The target was a DUF3802 family protein from Bacillaceae, and the site in question was a mostly helical surface that mixed nonpolar and charged side chains.

Target sequence: MSGSITEAQQRFITRYSDLLKELEDVLAYVSECYIKDDTDIGDRLLRDVMAGILPYDPENMTIVSIFGDDPEALEVLGHFHDAALQAAQVEKLEDTGERMHLLHEILLACYKEWYTVVTRKKADLKTSAES

The starting binder was a nanobody (VHH): QVQLQESGGGLVQPGGSLRLSCTASESISGFLFIGWYRQISGKERELVARILTPGDPIDYSDSVKGRFTITRDNTKNTVYLQMNSLKRGDTAVYYCNALSIGDGFLETIWGQGTQVTVSS

Predicted structure:
């Protein structure tokens, strides 16, 4: 019974970790779009990707099942989620400088902290399942 | 649910060539990325090559640049990886991978993998 719940958590955290790893690559591409003045492409991609990541929030039932007893992790996720909300509205910004600041100083900074939390939890869940 | 089906793996001598195919069960127009990763035995999966959907830029790992070419055929919902000048270090399971927005969720999609073995 409890092993089945742990297996579901392990499957989710593995897929979610892979998703976050690919997200980093998408954000790097968005940055290249802004560097090359392909602003419309960068904005569309960032908006769409952020809209797709937003449902993985601190109230998501699977997230709560994994992180619910770790308020520090949920706080880090909350910061990332708030950054993603800002990024989903990137089209409202006036210029490339504001876009690059949002992307690098806000979104990527919060992403890195959250990714570290996720990979640590992935390792912890793997260790707990091995007995 | 979108599925990815790989084919074209096999055994080849060093210096030889192979062409991998990845066919999606539905239109690939909703994919943000589609491409190839590989897993060398005992290591984590690593990027080989991928195509981003807006603008179709191509991203190659440094270890395969100049030897591998990724292409897409939108009419067949298929992505190809042409692998030339193969080396023993290219031996791995090759996975097709896509990033899509499903029903409002960002999701990764993985194929089953196809073995490529470079050996004399």
């Amino acid at each position: 019974m409890s092993g089945s719940i742990t297996e579901a958590q392990q499957r989710f955290i593995t897929r979610y970790s892979d998703l976050l790893k690919e997200l980093e690559d998408v954000l790097a591409y968005v940055s290249e779009c802004y560097i090359k003045d392909d602003t419309d492409i960068g904005d569309r991609l960032l908006r769409d990707v952020m809209a797709g990541i937003l449902p993985y929030d601190p109230e998501n039932m699977t997230i709560v099942s994994i992180f619910g007893d770790d308020p520090e992790a949920l706080e880090v996720l909350g910061h990332f989620h708030d950054a993603a909300l800002q990024a989903a509205q990137v089209e409202k910004l006036e210029d490339t400088g504001e876009r690059m600041h949002l992307l690098h100083e806000i979104l990527l900074a919060c992403y890195k902290e959250w990714y570290t939390v996720v990979t640590r939890k992935k390792a912890d869940l793997k260790t707990s399942a091995e007995s | 649910q979108v599925q990815l089906q790989e084919s074209g793996g096999g055994l080849v001598q060093p210096g030889g060539s192979l062409r991998l195919s990845c066919t999606a069960s539905e239109s690939i127009s909703g994919f943000l990325f589609i491409g190839w990763y590989r897993q060398i035995s005992g290591k984590e999966r690593e990027l080989v090559a991928r195509i981003l959907t807006p603008g179709d830029p191509i991203d190659y790992s440094d270890s395969v640049k100049g030897r591998f070419t990724i292409t897409r055929d939108n009419t067949k919902n298929t992505v190809y990886l042409q692998m030339n000048s193969l080396k023993r270090g290219d031996t791995a399971v090759y996975y097709c991978n896509a990033l899509s927005i499903g029903d409002g969720f960002l999701e990764t999609i993985w194929g089953q993998g196809t073995q490529v073995t470079v050996s004399s």

Residues are numbered sequentially along each chain, not by an antibody scheme. All structures and outcomes were computed from models of the complex rather than measured.

All three binding loops of the nanobody met the target in the starting model. CDR1 lay against target D25, V26, L45 and V49, and CDR2 against D25 and Y29. CDR3 reached target L19, E22, D48 and G52, along with the loop residues P55 and Y56. Each mutant was made from the running best, initially the starting design, and was compared with it.

L32F was strongly disfavored by the calculation. In CDR1, the leucine had rested against target L45 and V49, an aliphatic side chain on an aliphatic patch. With phenylalanine, the nanobody could not be placed reliably on the target. The ring preserved the hydrophobic character, so its greater size and flat shape were the likelier problem.

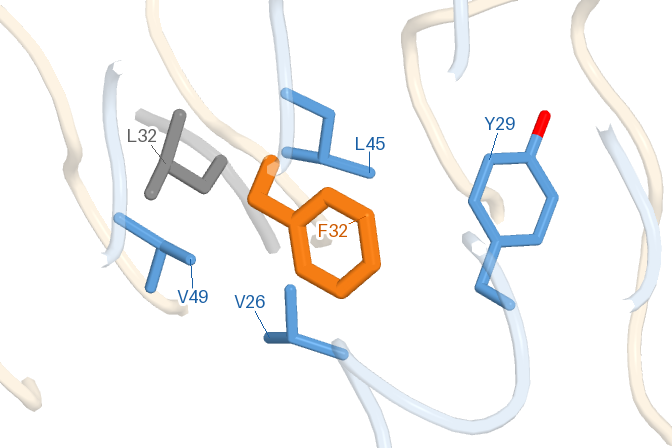
Binder mutation L32F is shown with the old side chain in gray, the new one in orange, and target V26, Y29, L45 and V49 in blue. Here and below, any dashes link polar atoms that lie close in one sampled model; the text follows the consensus of the predictions, so the two can differ.

R50I+A98T underperformed in silico. Binder R50, in CDR2, had formed a salt bridge with target D25, whereas A98, in CDR3, had made no consistent contact. The mutant gave no dependable binding pose. Isoleucine cannot pair with a carboxylate, which suggested a cause, although the effects of the two mutations could not be separated.

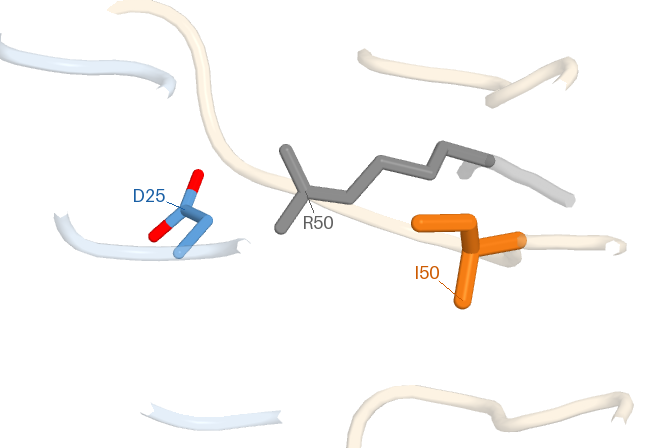
Binder mutation R50I is shown with target D25.

I101Y was predicted to be highly deleterious. This CDR3 isoleucine had leaned on target D48. A tyrosine hydroxyl can in principle hydrogen-bond to aspartate, but no well-defined complex emerged to show such a bond. The long aromatic side chain may not have fitted where the compact, branched one had sat.

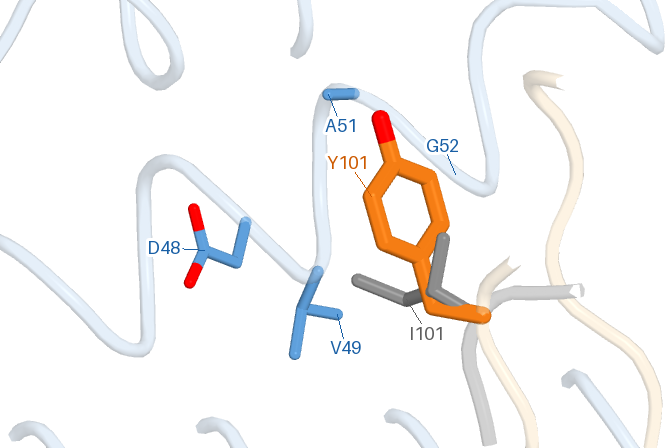
Binder mutation I101Y is shown with target D48, V49, A51 and G52.

The calculation heavily disfavored N97I+L106F, a pair of CDR3 mutations. Binder N97 had only grazed target E22, but L106 had been closely engaged. It had nestled against target L19 and G52, with a main-chain-to-main-chain hydrogen bond to G52 and a backbone hydrogen bond to Y56. The mutant's placement was uncertain. A bulkier side chain could have pushed the loop out of hydrogen-bonding range, though the loss of polar N97 may also have mattered.

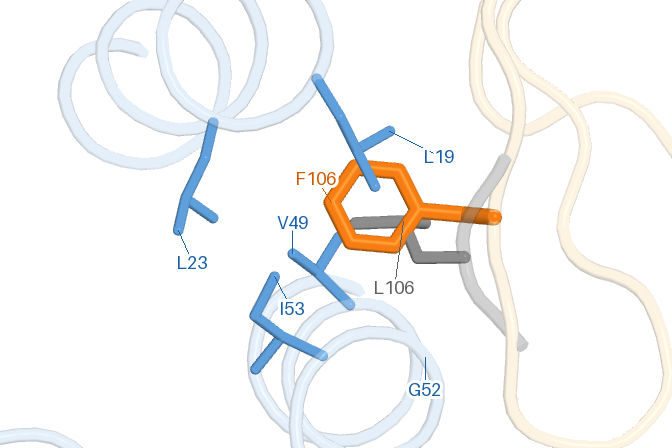
Binder mutation L106F is shown with target L19, L23, V49, G52 and I53.

L106W underperformed by a wide margin in silico. The leucine's contacts with target L19, G52 and Y56 gave way to an unreliable pose, and here a single mutation was responsible. Glycine has no side chain, so target G52 allowed the binder's backbone to come close. A large indole ring plausibly prevented that approach.

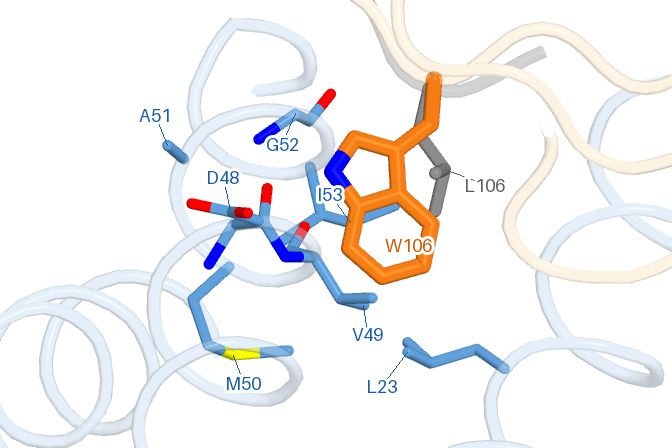
The L106W mutant is laid onto the earlier design's pose, with target residues including V49, G52 and I53.

L99D was sharply disfavored by the calculation. In CDR3, L99 had made only glancing contact with target L19, E22 and V26, yet its replacement left no convincing model of the complex. Aspartate would have put a negative charge near the acidic E22, among nonpolar neighbors that could not compensate for lost water. Even a lightly engaged position could apparently be sensitive to charge.

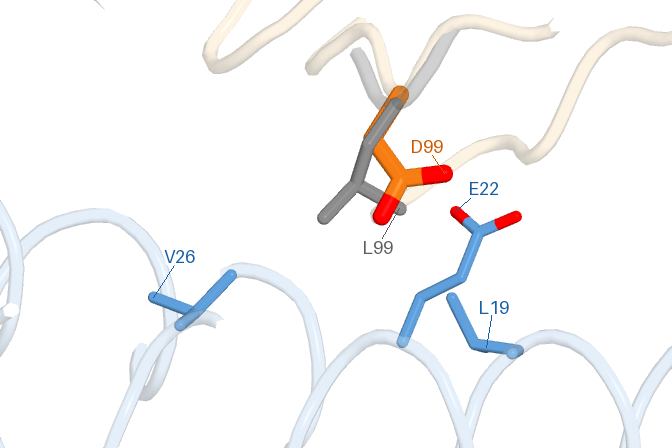
The L99D mutant is superposed on the earlier design's pose, with target L19, E22 and V26.

P57I was predicted to be roughly neutral. The CDR2 proline had sat against the ring of target Y29, which isoleucine merely brushed. Elsewhere, binder F33 gained contact with Y29, and binder L106 with target V49. These gains may have offset the local loss. The mutation was not carried forward.

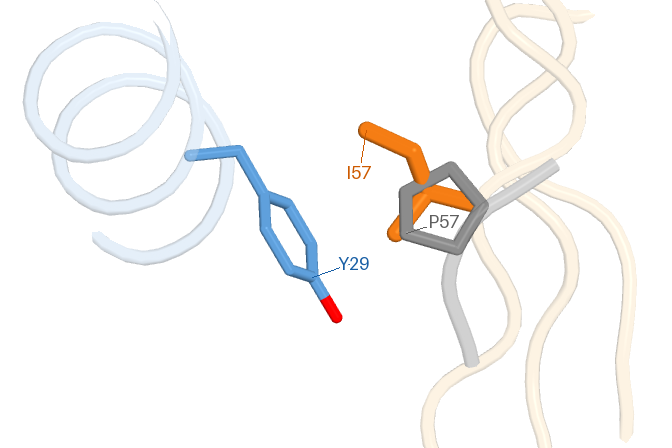
Binder mutation P57I is shown with target Y29.

The calculation disfavored L106I, though less severely than the tryptophan mutant. No trustworthy pose replaced the one in which leucine had fitted against target L19 and G52 and hydrogen-bonded to G52 and Y56. Isoleucine matches leucine in size but branches one carbon nearer the backbone. The result suggested that this position depended on shape as well as on volume and hydrophobicity.

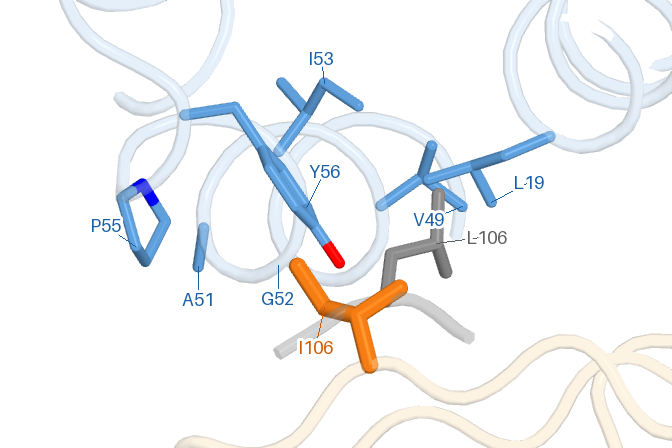
The L106I mutant is laid onto the earlier design's pose, with target residues including L19, G52, P55 and Y56.

For R50Y, the predicted effect was strongly deleterious. The mutation removed the positive partner of target D25, and the nanobody's position became ill-defined. Tyrosine can donate a hydrogen bond, but it lacks arginine's charge and flexible reach. Both mutants that removed binder R50 had lost ground, consistent with a salt bridge that helped anchor CDR2.

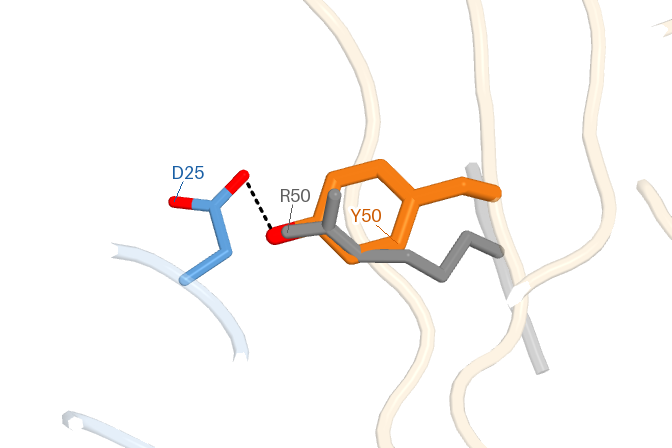
Binder mutation R50Y is shown with target D25.

L99P+L106H greatly underperformed the running best in silico. Binder L99 had skimmed target L19, E22 and V26, while L106 had held CDR3 against G52, and without them no clear binding arrangement was found. Proline restricts the backbone and may have reshaped the loop, while histidine brought a polar ring to a nonpolar contact. Either or both could have been responsible.

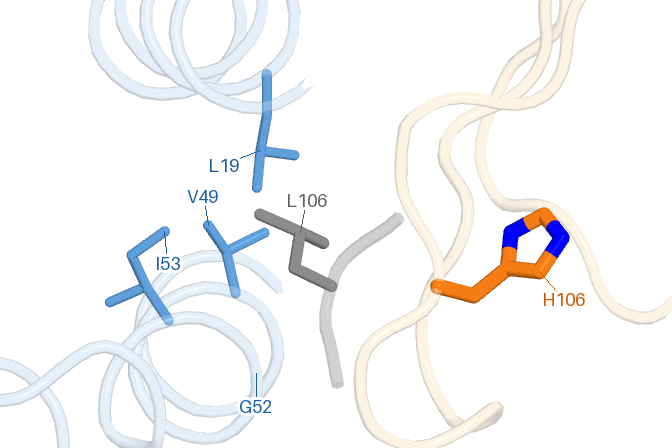
Binder mutation L106H is shown with the mutant laid onto the earlier design's pose, beside target L19, V49, G52 and I53.

L106Y was strongly disfavored by the calculation. Leucine's fit against target L19 and G52 was exchanged for a complex too uncertain to interpret. Like tryptophan, tyrosine probably took up too much room where the two backbones met, and its hydroxyl offered no evident compensation.

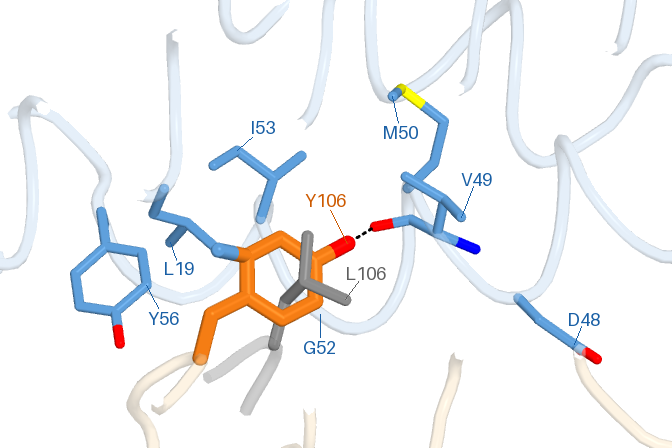
Binder mutation L106Y is shown with target residues including L19, V49, G52 and Y56.

A98K+L106S was predicted to be very deleterious. Binder A98 had lacked a steady partner, whereas L106 had engaged target L19, G52 and Y56, and the mutant had no reliable pose. Serine could in principle have kept the backbone hydrogen bonds, but it offered little nonpolar surface to L19. Lysine added length and charge at the base of CDR3, so the loss could not be assigned to serine alone.

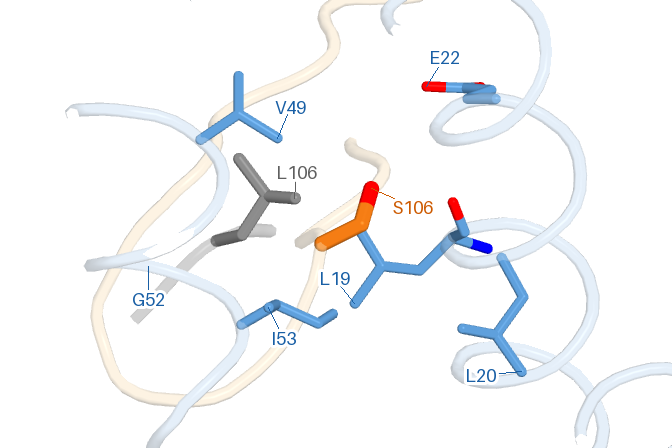
Binder mutation L106S is shown with the mutant superposed on the earlier design's pose, near target residues including L19, E22, V49 and G52.

L52W outperformed the starting design in silico and became the running best. In CDR2, leucine had lain against target Y29, and tryptophan kept that contact while extending to V26. Binder F33 meanwhile lost its own contact with V26. The broad indole presumably covered this aromatic and aliphatic stretch of helix well enough to outweigh that loss.

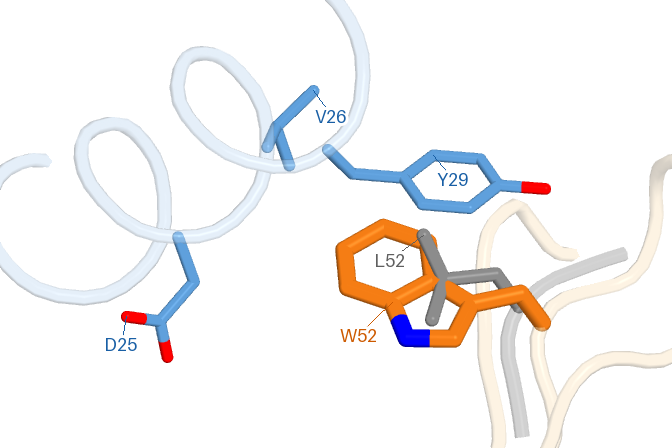
Binder mutation L52W is shown with target D25, V26 and Y29.

Added to L52W, P54L was predicted to be beneficial and was also kept. This CDR2 proline had made a backbone hydrogen bond to target Y29 in the starting design, but in the running best it only brushed Y29 and I41. Leucine restored the bond and settled against target R44 and L45. Its side chain likely suited both L45 and the hydrocarbon stem of R44, and release from the proline ring may have let the backbone adjust.

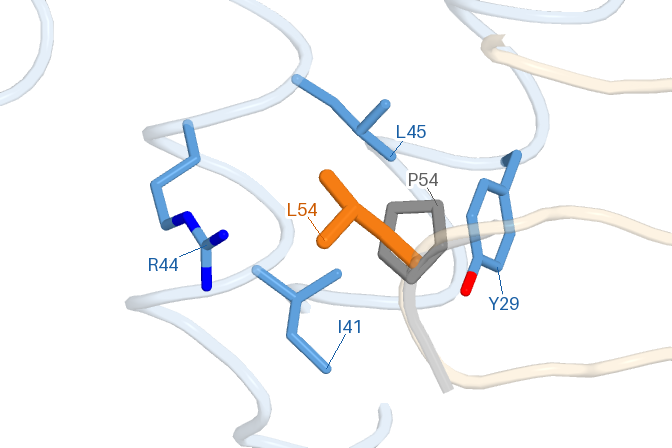
Binder mutation P54L is shown with target Y29, I41, R44 and L45.

On the L52W+P54L background, the calculation heavily disfavored A98K+L106F. Binder A98 had by then been in faint contact with target E22, and L106 had lain against L19, V49 and G52 with its backbone hydrogen bonds intact. Lysine might have paired with E22, but there was no credible pose to support this. The result matched the earlier losses with rings at position 106, although phenylalanine was again not tested alone.

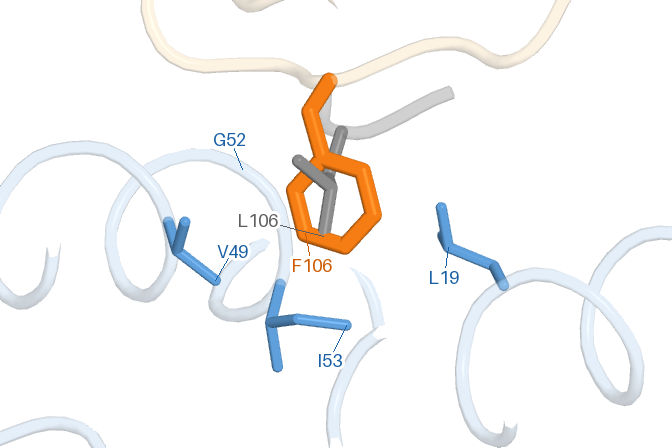
Binder mutation L106F is shown with target L19, V49, G52 and I53.

F33L+P57S was favored by the calculation over L52W+P54L, and both mutations were carried forward. In the running best, F33 of CDR1 had rested on target E22, and the smaller leucine did the same. In CDR2, serine replaced proline's nonpolar contact with target Y29 by a hydrogen bond. Binder L32 and W52 both gained contact with target L45, while L54 lost its backbone hydrogen bond to Y29. The two loops seemed to have resettled together, and neither mutation could be credited alone.

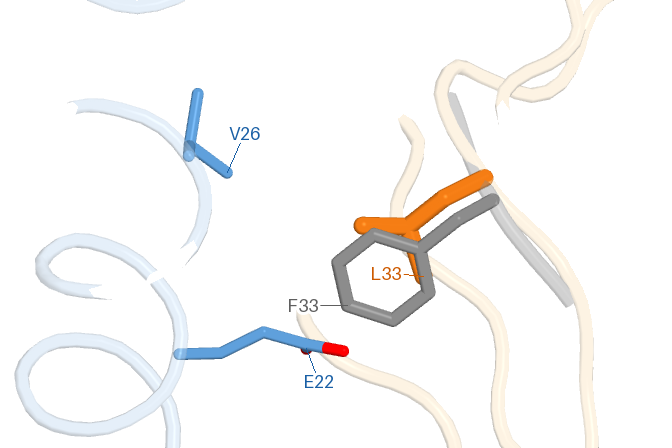
Binder mutation F33L is shown with target E22 and V26.

The best design overall was F33L+L52W+P54L+P57S, which far outperformed the starting nanobody in silico and had a confidently predicted interface.

Its sequence was: QVQLQESGGGLVQPGGSLRLSCTASESISGFLLIGWYRQISGKERELVARIWTLGDSIDYSDSVKGRFTITRDNTKNTVYLQMNSLKRGDTAVYYCNALSIGDGFLETIWGQGTQVTVSS

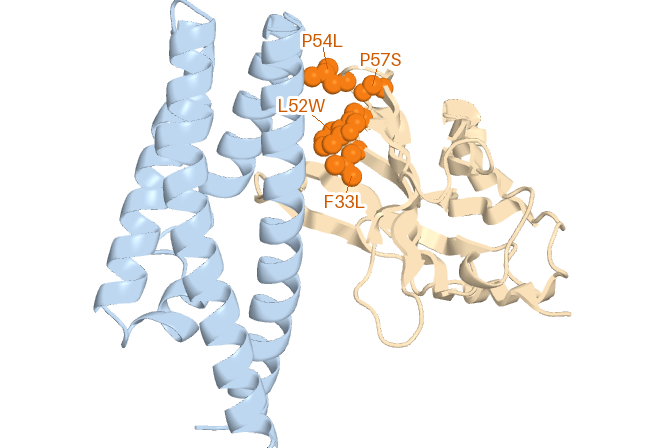
The whole final complex is shown with the target in pale blue, the binder in pale orange, and the side chains that differ from the start as orange spheres.

Taken together, the predictions favored a binder that kept CDR3 intact and broadened the contacts of CDR2. In CDR3, they favored leucine at 106, lying against target L19 and G52 with backbone hydrogen bonds to G52 and Y56, together with aliphatic L99 and I101 beside target E22 and D48. Binder F105 covered target P55 and Y56, and T108 met D18 and L19 while hydrogen-bonding to E22, but neither position was varied.

In CDR2, the predictions favored arginine at 50 to pair with target D25, a large aromatic at 52 to span D25, V26, Y29 and L45, and leucine at 54 to reach I41, R44 and L45. A small hydrogen-bonding serine at 57, facing target Y29, was favored in combination with leucine at 33 in CDR1, where binder L32 also met target L45. The changes to avoid, by these calculations, were aromatic rings at binder positions 32, 101 and 106, an acidic residue at 99, loss of the positive charge at 50, and even a conservative replacement of L106.